# Changing a nanobody against a viral Ryr domain protein

The target was a ryanodine receptor Ryr domain-containing protein from unclassified Caudoviricetes: MISQKFLYLLAEACHEATKVISEQILSEEKKEWKLIDSATKARLINAVRRAIDDKVTDPAIAHANWVTDMEKDGWQFGDEFSEENKTHPCMVPYGELEVGQQTKDYIFLSILKPFYYL

The starting binder was a nanobody: EVQLVESGGGVVQPGGSLRLSCVASRIIFSLTRMAWYRQTPGNQRDWLATITSRGTTYYADSVKGRFTVSRDNAKNTVYLQMNSLRPEDTALYYCRDRKYDYWGQGTLVTVSS

Predicted starting complex, target first:
């Protein structure tokens, strides 16, 4: 049985792990989990639930799902990230991502895979 | 040393067209995402269009349907076809390499009657 508290903790772990990649490898600043807005938290919690339910192993699928979720919330591609304009430079097909950005999807799935068969 | 050189700017009447070119050197162009920006004398550089290494294109709402970005990897060149030009399109136009974050020197476009 999936616990909402457990999903929340997994979403936090995924966020904080990808934040390390963003800051240490990609030179991108990201807010820590407690400071991000509720819509972003909700998207990640739903992404975690979906990945576990569907037992996602392909990072391209995880990325495509993220793009779909962002589009539903009114986001579109923009060359620069902008919360005000709802633009994100990673809203491209997975094969168009730089390897460093692709790594975030691998990290996300690596954290979640141990929980697929509990 | 990376160089991006824009050309094709000039003076054109409202409703007219121009094609800008940006030639890149000393980068692996076929692997590089390229973008077009413009800047007016108020110092803000506005994003216009992006073309990915595989040729997928994206546009800002302000230029949708009027501007087309394309690339020719054999010539290390990215293009911006600008149609239905308006006076508010008057600006200095830059290309940008999104992998290494280099900018060209710009080419001036003036739309005036």
């Amino acid at each position: 049985m999936i616990s909402q508290k457990f999903l929340y903790l997994l979403a936090e772990a995924c966020h904080e792990a990808t934040k390390v990649i963003s800051e240490q490898i990609l030179s991108e600043e990201k807010k820590e989990w407690k400071l991000i807005d509720s819509a972003t938290k909700a998207r990640l919690i739903n992404a975690v639930r979906r990945a576990i339910d569907d037992k996602v192993t392909d990072p391209a699928i995880a990325h495509a799902n993220w793009v779909t979720d962002m589009e539903k919330d009114g986001w579109q591609f923009g060359d620069e990230f902008s919360e005000e304009n709802k633009t994100h430079p990673c809203m491209v097909p997975y094969g168009e991502l730089e390897v460093g950005q692709q790594t975030k999807d691998y990290i996300f799935l690596s954290i979640l895979k141990p929980f697929y068969y509990l | 040393e990376v160089q991006l050189v824009e050309s094709g700017g000039g003076v054109v009447q409202p409703g007219g067209s121009l094609r800008l070119s940006c030639v890149a050197s000393r980068i692996i162009f076929s692997l590089t995402r390229m973008a077009w920006y413009r800047q007016t004398p108020g110092n803000q550089r506005d994003w216009l269009a992006t073309i990915t290494s595989r040729g997928t294109t994206y546009y800002a709402d302000s230029v949708k349907g009027r501007f087309t970005v394309s690339r020719d990897n054999a010539k290390n060149t990215v293009y911006l076809q600008m149609n239905s030009l308006r006076p508010e399109d008057t600006a200095l136009y830059y290309c940008r390499d999104r992998k290494y974050d280099y900018w060209g020197q710009g080419t001036l476009v003036t739309v005036s009657s």

The site lay on target loops that mixed acidic residues (Asp79, Glu80, Glu96) with nonpolar ones (Phe77, Pro89, Val92). The binder met it with all three CDR loops and framework residues Tyr37 and Trp47. Numbering is sequential along each chain and follows no antibody scheme.

All structures and effects on binding were computed, not measured. Each step changed the parent sequence, meaning the best binder so far.

## 1. Position 58

CDR2 received arginine in place of Tyr58, whose ring lay against target Phe77 and Val92. Carrying this change, the binder was predicted to bind far worse than the parent sequence. No reliable pose emerged; a flexible, charged side chain probably suited this nonpolar patch poorly.

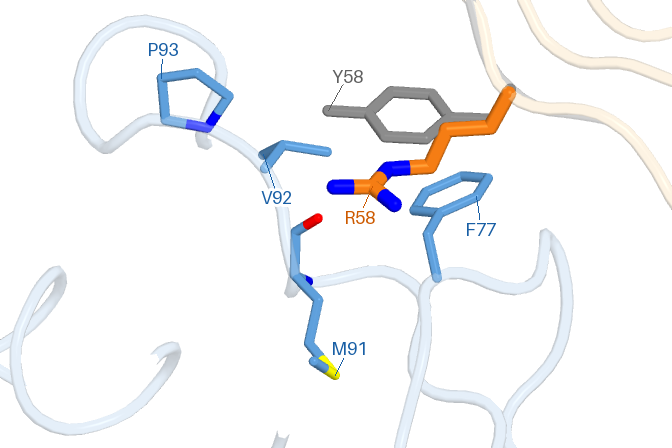
Arginine (orange) in place of Tyr58 (gray), overlaid on the parent pose, with target Phe77, Met91, Val92 and Pro93 (blue). These views use one predicted model apiece and draw its polar contacts as dashes; the text follows the consensus of the predictions, so the two can differ.

## 2. Position 33

CDR1 took leucine in place of Arg33, which hydrogen-bonded to the backbone of target Pro89. The model reported impaired binding. The variant could not be placed confidently, leaving the cause unclear.

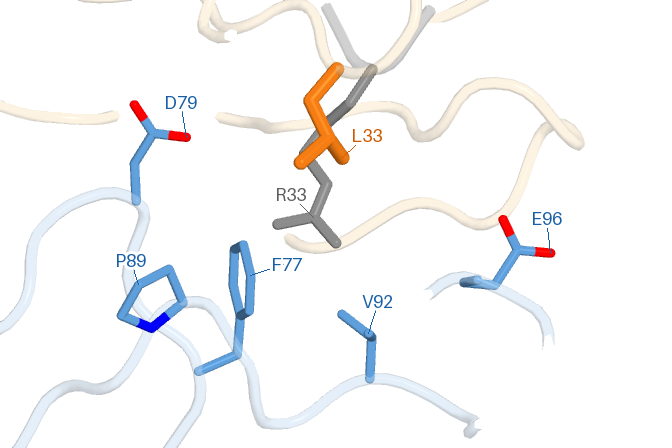
Leucine in place of Arg33, with target Phe77, Asp79 and Pro89.

## 3. Positions 31, 33 and 53

This step put phenylalanine in place of Leu31, methionine in place of Arg33 and threonine in place of Ser53. In CDR1, Leu31 had no steady partner and Arg33 bonded to target Pro89; in CDR2, Ser53 grazed target Glu96. The changes were expected to strengthen the complex and were kept.

Thr53 hydrogen-bonded and packed with target Glu96, while binder Arg54 stopped packing there. Met33 made only glancing contacts and Phe31 no steady ones. The hold on Glu96 may have helped, but no change was isolated.

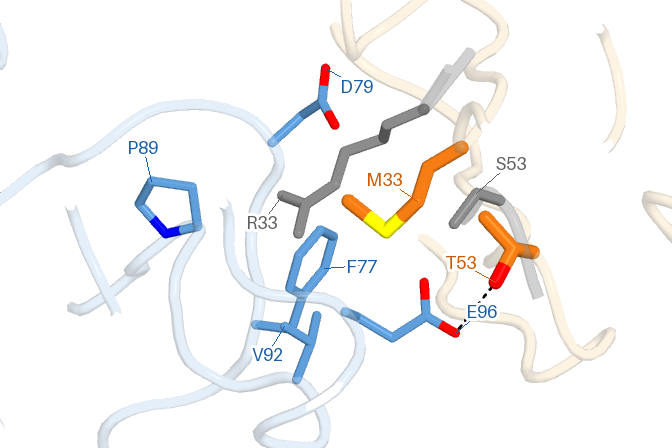
Methionine in place of Arg33 and threonine in place of Ser53, with target Pro89, Val92 and Glu96.

## 4. Position 98

The binder received histidine in place of Arg98, a CDR3 residue salt-bridged to target Asp79. What followed was a predicted impairment of binding.

His98 bonded to the backbone of target Asp79 and rested against Asp79 and Pro89. Binder Thr53 released target Glu96, which Arg54 and Thr56 engaged instead. Either that rearrangement or the lost salt bridge may have been costly.

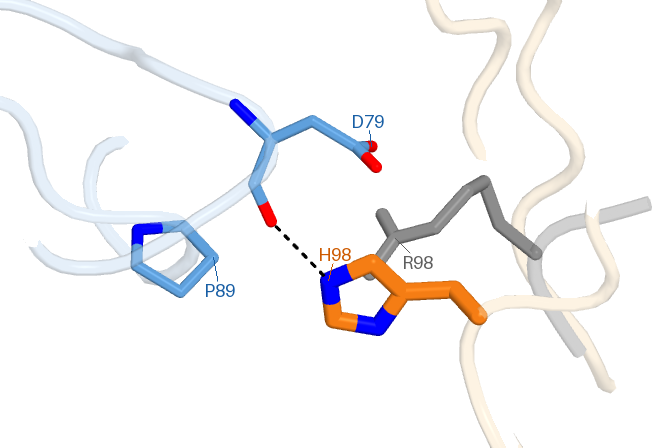
Histidine in place of Arg98, with target Asp79 and Pro89.

## 5. Positions 35, 96 and 98

This step combined valine in place of Ala35 (CDR1) with tyrosines in place of Arg96 and Arg98 (CDR3). Ala35 brushed target Asp79, both arginines formed salt bridges to it, and Arg96 also paired with target Glu80. The variant's predicted binding was far weaker than the parent's. It had no dependable pose, plausibly because bulky neutral rings had replaced positive charges facing an acidic loop.

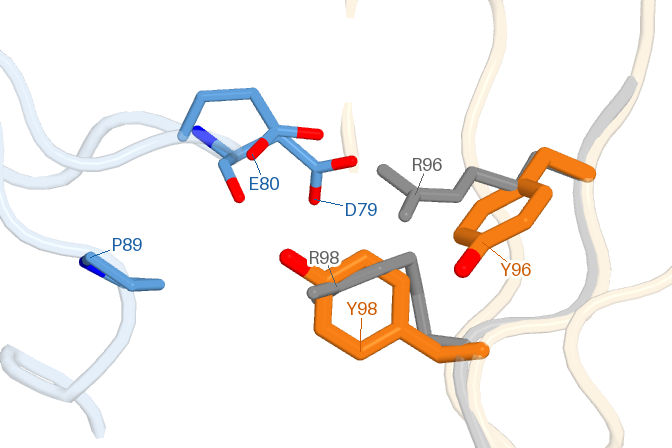
Tyrosines in place of Arg96 and Arg98, overlaid on the parent pose, with target Asp79, Glu80 and Pro89.

## 6. Positions 54 and 101

Next came glycine in place of Arg54 (CDR2), which grazed target Glu96, and lysine in place of Asp101 (CDR3), which had no steady partner. Carrying both, the binder was predicted to bind better and became the parent sequence.

Gly54 and Lys101 only brushed target Glu96 and Ser27, respectively. However, binder Thr32 and the Met33 backbone gained hydrogen bonds to target Glu98, while Thr53 loosened its hold on target Glu96. A more flexible CDR2, the charge reversal or both may have let the binder settle differently.

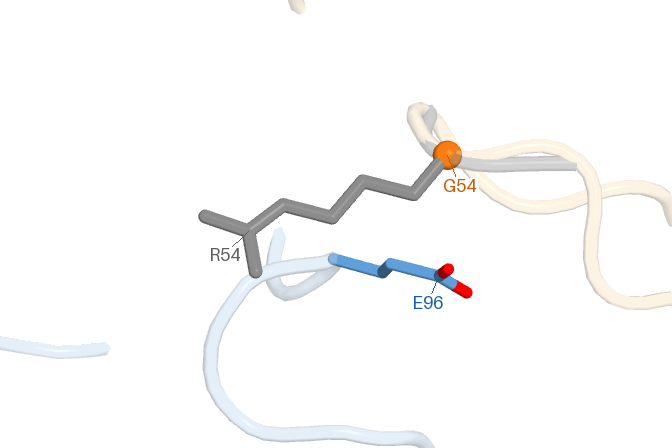
Glycine in place of Arg54, with the old binder overlaid on the new pose beside target Glu96.

## 7. Position 56

CDR2 took asparagine in place of Thr56, which hydrogen-bonded to target Glu96. The model indicated greatly impaired binding. Asn56 kept that bond, but binder Thr32 and Met33 lost target Glu98, suggesting that the longer side chain shifted the binder.

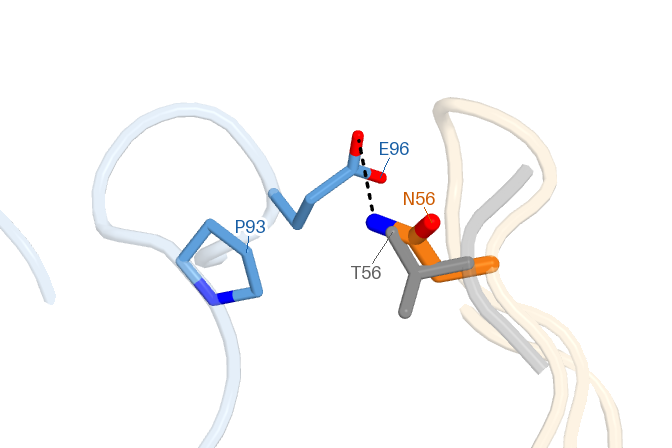
Asparagine in place of Thr56, with target Pro93 and Glu96.

## 8. Position 53

This step put serine in place of Thr53, which bonded to the backbone of target Glu96. The change was expected to weaken the complex. Ser53 scarcely reached Glu96, and CDR1 lost its contacts with target Glu98. Threonine's methyl group probably helped orient its hydroxyl.

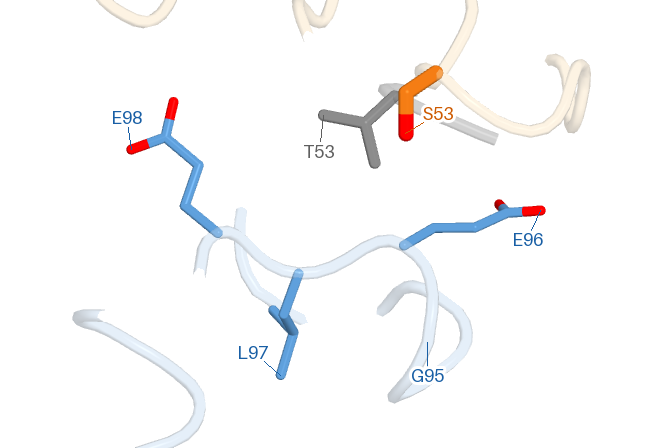
Serine in place of Thr53, with target Gly95, Glu96, Leu97 and Glu98.

## 9. Position 58

The binder received leucine in place of Tyr58, which covered target Phe77 and Val92 and bonded to the target's Met91 backbone. A large predicted impairment followed. Leu58 retained only Phe77, presumably lacking the ring's reach as well as its hydroxyl.

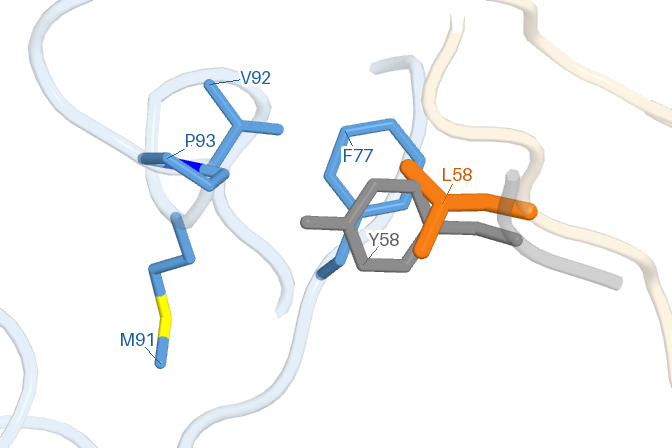
Leucine in place of Tyr58, with target Phe77, Met91 and Val92.

## 10. Position 54

CDR2 took serine in place of Gly54, which lightly touched target Glu96. In the model, this variant engaged the target less strongly than the parent did. Ser54 remained peripheral; binder Thr53 gained bonds to target Glu96, but CDR1 lost target Glu98. Glycine may have allowed a loop shape that brought CDR1 within reach.

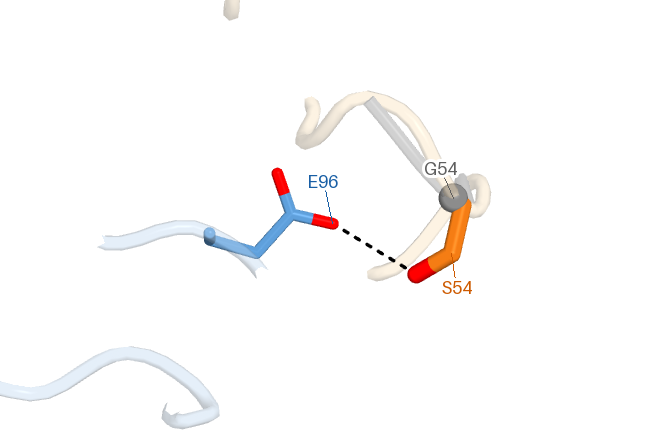
Serine in place of Gly54, with the old binder overlaid on the new pose beside target Glu96.

## 11. Positions 52, 55 and 98

The changes were glycine in place of Thr52, alanine in place of Gly55 and glutamate in place of Arg98. Thr52 contacted target Val92 and bonded to target Glu96, which Gly55 grazed; Arg98 held target Asp79 and Pro89. Carrying all three, the binder was predicted to bind far worse. No trustworthy pose resulted, perhaps through lost threonine contacts or repulsion between the new glutamate and the acidic site.

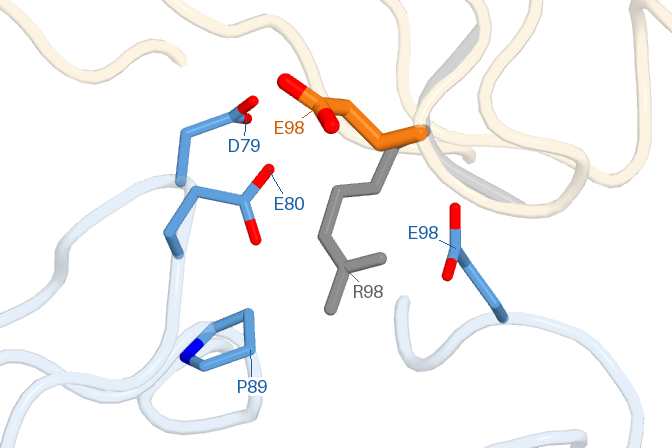
Glutamate in place of Arg98, overlaid on the parent pose, with target Asp79, Glu80, Pro89 and Glu98.

## 12. Position 50

CDR2 received arginine in place of Thr50, which sat against target Phe77 and bonded to target Asp79. The calculation gave severely impaired binding. The pose was uncertain; despite its complementary charge, arginine was probably too large.

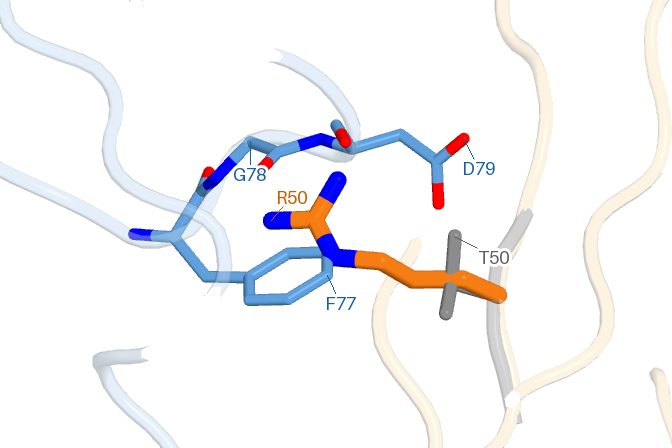
Arginine in place of Thr50, overlaid on the parent pose, with target Phe77, Gly78 and Asp79.

## 13. Position 31

This step put isoleucine in place of Phe31, which by now rested on target Val99. The change was expected to leave binding about the same, and the parent sequence stayed. Ile31 merely brushed target Glu98, and binder Thr32 lost its bond there, so neither that bond nor the ring seemed essential.

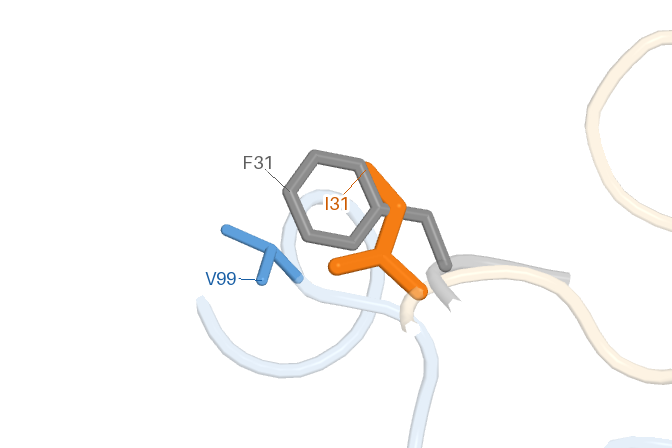
Isoleucine in place of Phe31, with target Val99.

## 14. Positions 31, 58 and 101

The binder received tyrosine in place of Phe31, phenylalanine in place of Tyr58 and glycine in place of Lys101. Phe31 touched target Val99; Tyr58 held target Phe77, Met91 and Val92; Lys101 grazed target Ser27. The predicted consequence was a large loss of binding. No convincing pose was found. Losing the hydroxyl that bonded to Met91 may have mattered, as may either other change.

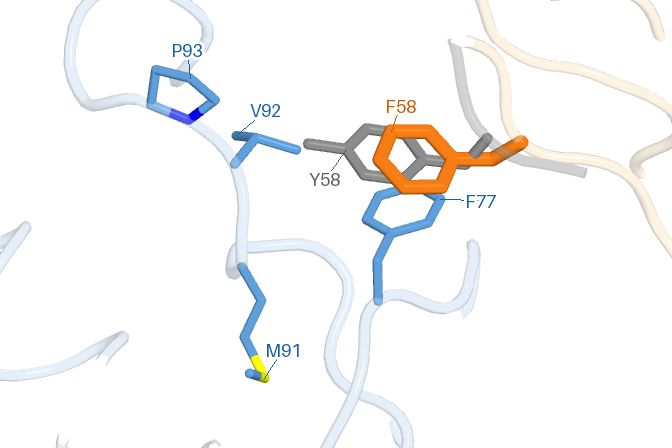
Phenylalanine in place of Tyr58, with target Phe77, Met91 and Val92.

## 15. Positions 32 and 50

This step paired isoleucine in place of Thr32, which bonded to target Glu98, with asparagine in place of Thr50, which contacted target Phe77 and Asp79. The variant was modelled as binding far less strongly than the parent.

Asn50 kept both partners, but Ile32 had no steady contact, and binder Met33 and Lys99 lost backbone bonds to target Glu98. Disruption of that network, by either change, was the likely cost.

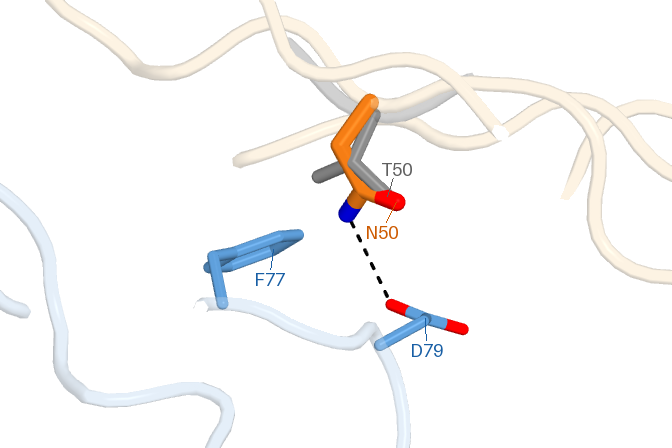
Asparagine in place of Thr50, with target Phe77 and Asp79.

## 16. Position 98

CDR3 again took histidine in place of Arg98, which now bonded to the backbone of target Asp79 and lay against Asp79 and Pro89. Carrying histidine, the binder was predicted to bind better, and the change was kept.

His98 preserved those contacts and added packing and a hydrogen bond with target Glu98. Context probably explained the contrast with step 4: this parent had no Arg98 salt bridge to lose and already engaged Glu98.

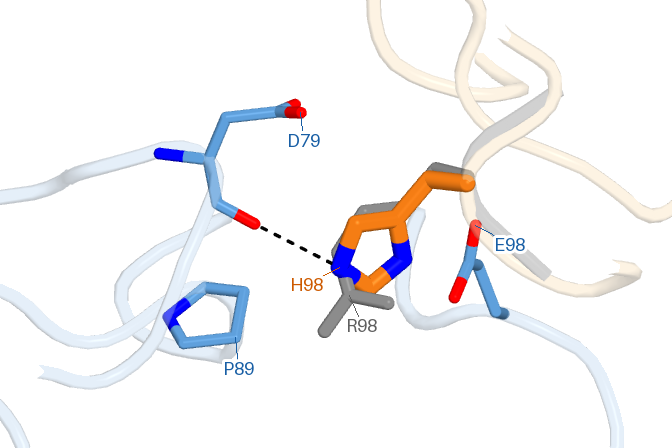
Histidine in place of Arg98, with target Asp79, Pro89 and Glu98.

## 17. Positions 50, 52 and 96

The changes were serine in place of Thr50, valine in place of Thr52 and leucine in place of Arg96. The threonines bonded to target Asp79 and Glu96, respectively, and Arg96 paired with target Asp79 and Glu80. The model returned greatly impaired binding. Without a reliable pose, the lost Thr52 hydroxyl and Arg96 charge were only plausible causes.

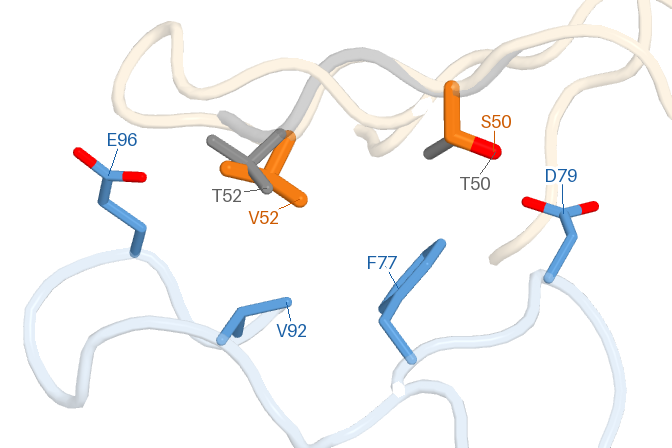
Serine in place of Thr50 and valine in place of Thr52, overlaid on the parent pose, with target Phe77, Asp79, Val92 and Glu96.

## 18. Position 55

CDR2 received valine in place of Gly55, which skimmed target Glu96. The change was expected to strengthen the complex and was carried forward.

The Val55 backbone bonded to target Glu96, and binder Phe31 gained a backbone-to-backbone bond with target Val99, although binder Arg96 lost its bridge to target Asp79. Valine probably acted through loop shape, since both gains involved the main chain.

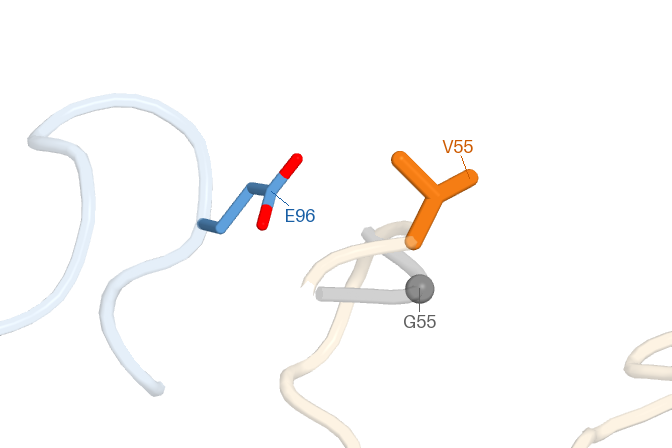
Valine in place of Gly55, with target Glu96.

## 19. Position 98

The binder took asparagine in place of His98, which contacted target Asp79, Pro89 and Glu98. A steep fall in predicted binding followed. Asn98 held only Asp79, while binder Met33 lost target Pro89 and binder Lys99 lost target Val99. The smaller amide apparently could not span the site as the ring had.

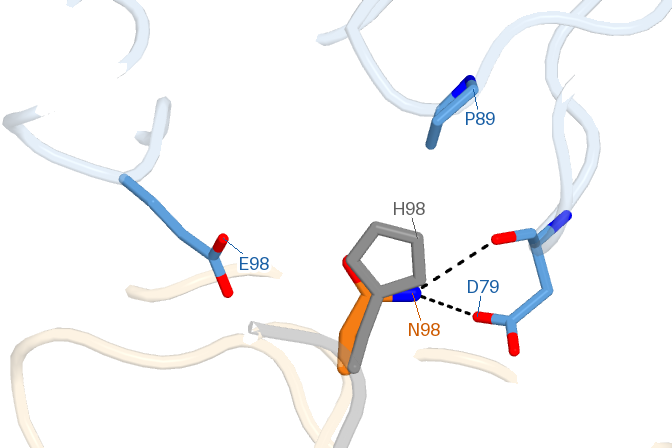
Asparagine in place of His98, with target Asp79, Pro89 and Glu98.

## What this target wants from a binder

The best design came from step 18 and was predicted to bind far better than the start, with a confidently modelled interface: EVQLVESGGGVVQPGGSLRLSCVASRIIFSFTMMAWYRQTPGNQRDWLATITTGVTTYYADSVKGRFTVSRDNAKNTVYLQMNSLRPEDTALYYCRDHKYKYWGQGTLVTVSS

It carried Phe31, Met33, Thr53, Gly54, Val55, His98 and Lys101.

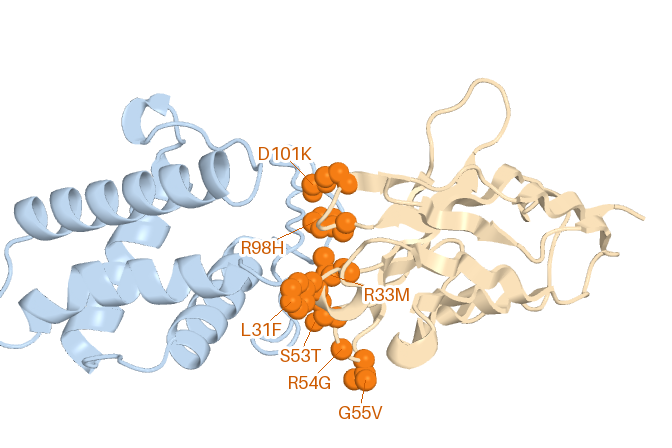
The whole complex, with the target pale blue, the binder pale orange and the changed side chains as orange spheres.

Around target Phe77, Asp79 and Val92, the predictions favored tyrosine at binder position 58, offering a ring and a hydroxyl, and compact threonine at 50. Framework Tyr37 and Trp47, never varied, adjoined this patch, and binder Arg96 supplied a positive charge for target Glu80.

At target Glu96 and Glu98, they favored neutral hydrogen-bonding partners: binder threonines 32, 52, 53 and 56, the backbones of Met33, Val55 and Lys99, and His98 once Glu98 was engaged. Gly54 appeared to support this arrangement.

The predictions disfavored replacing binder Tyr58, adding a large residue at 50, putting asparagine at 56 or 98, and combinations that removed Arg96. Changes that detached both Thr32 and Met33 from target Glu98 consistently fared worse, and introducing arginine at 50 or 58 did not help, even at this acidic site.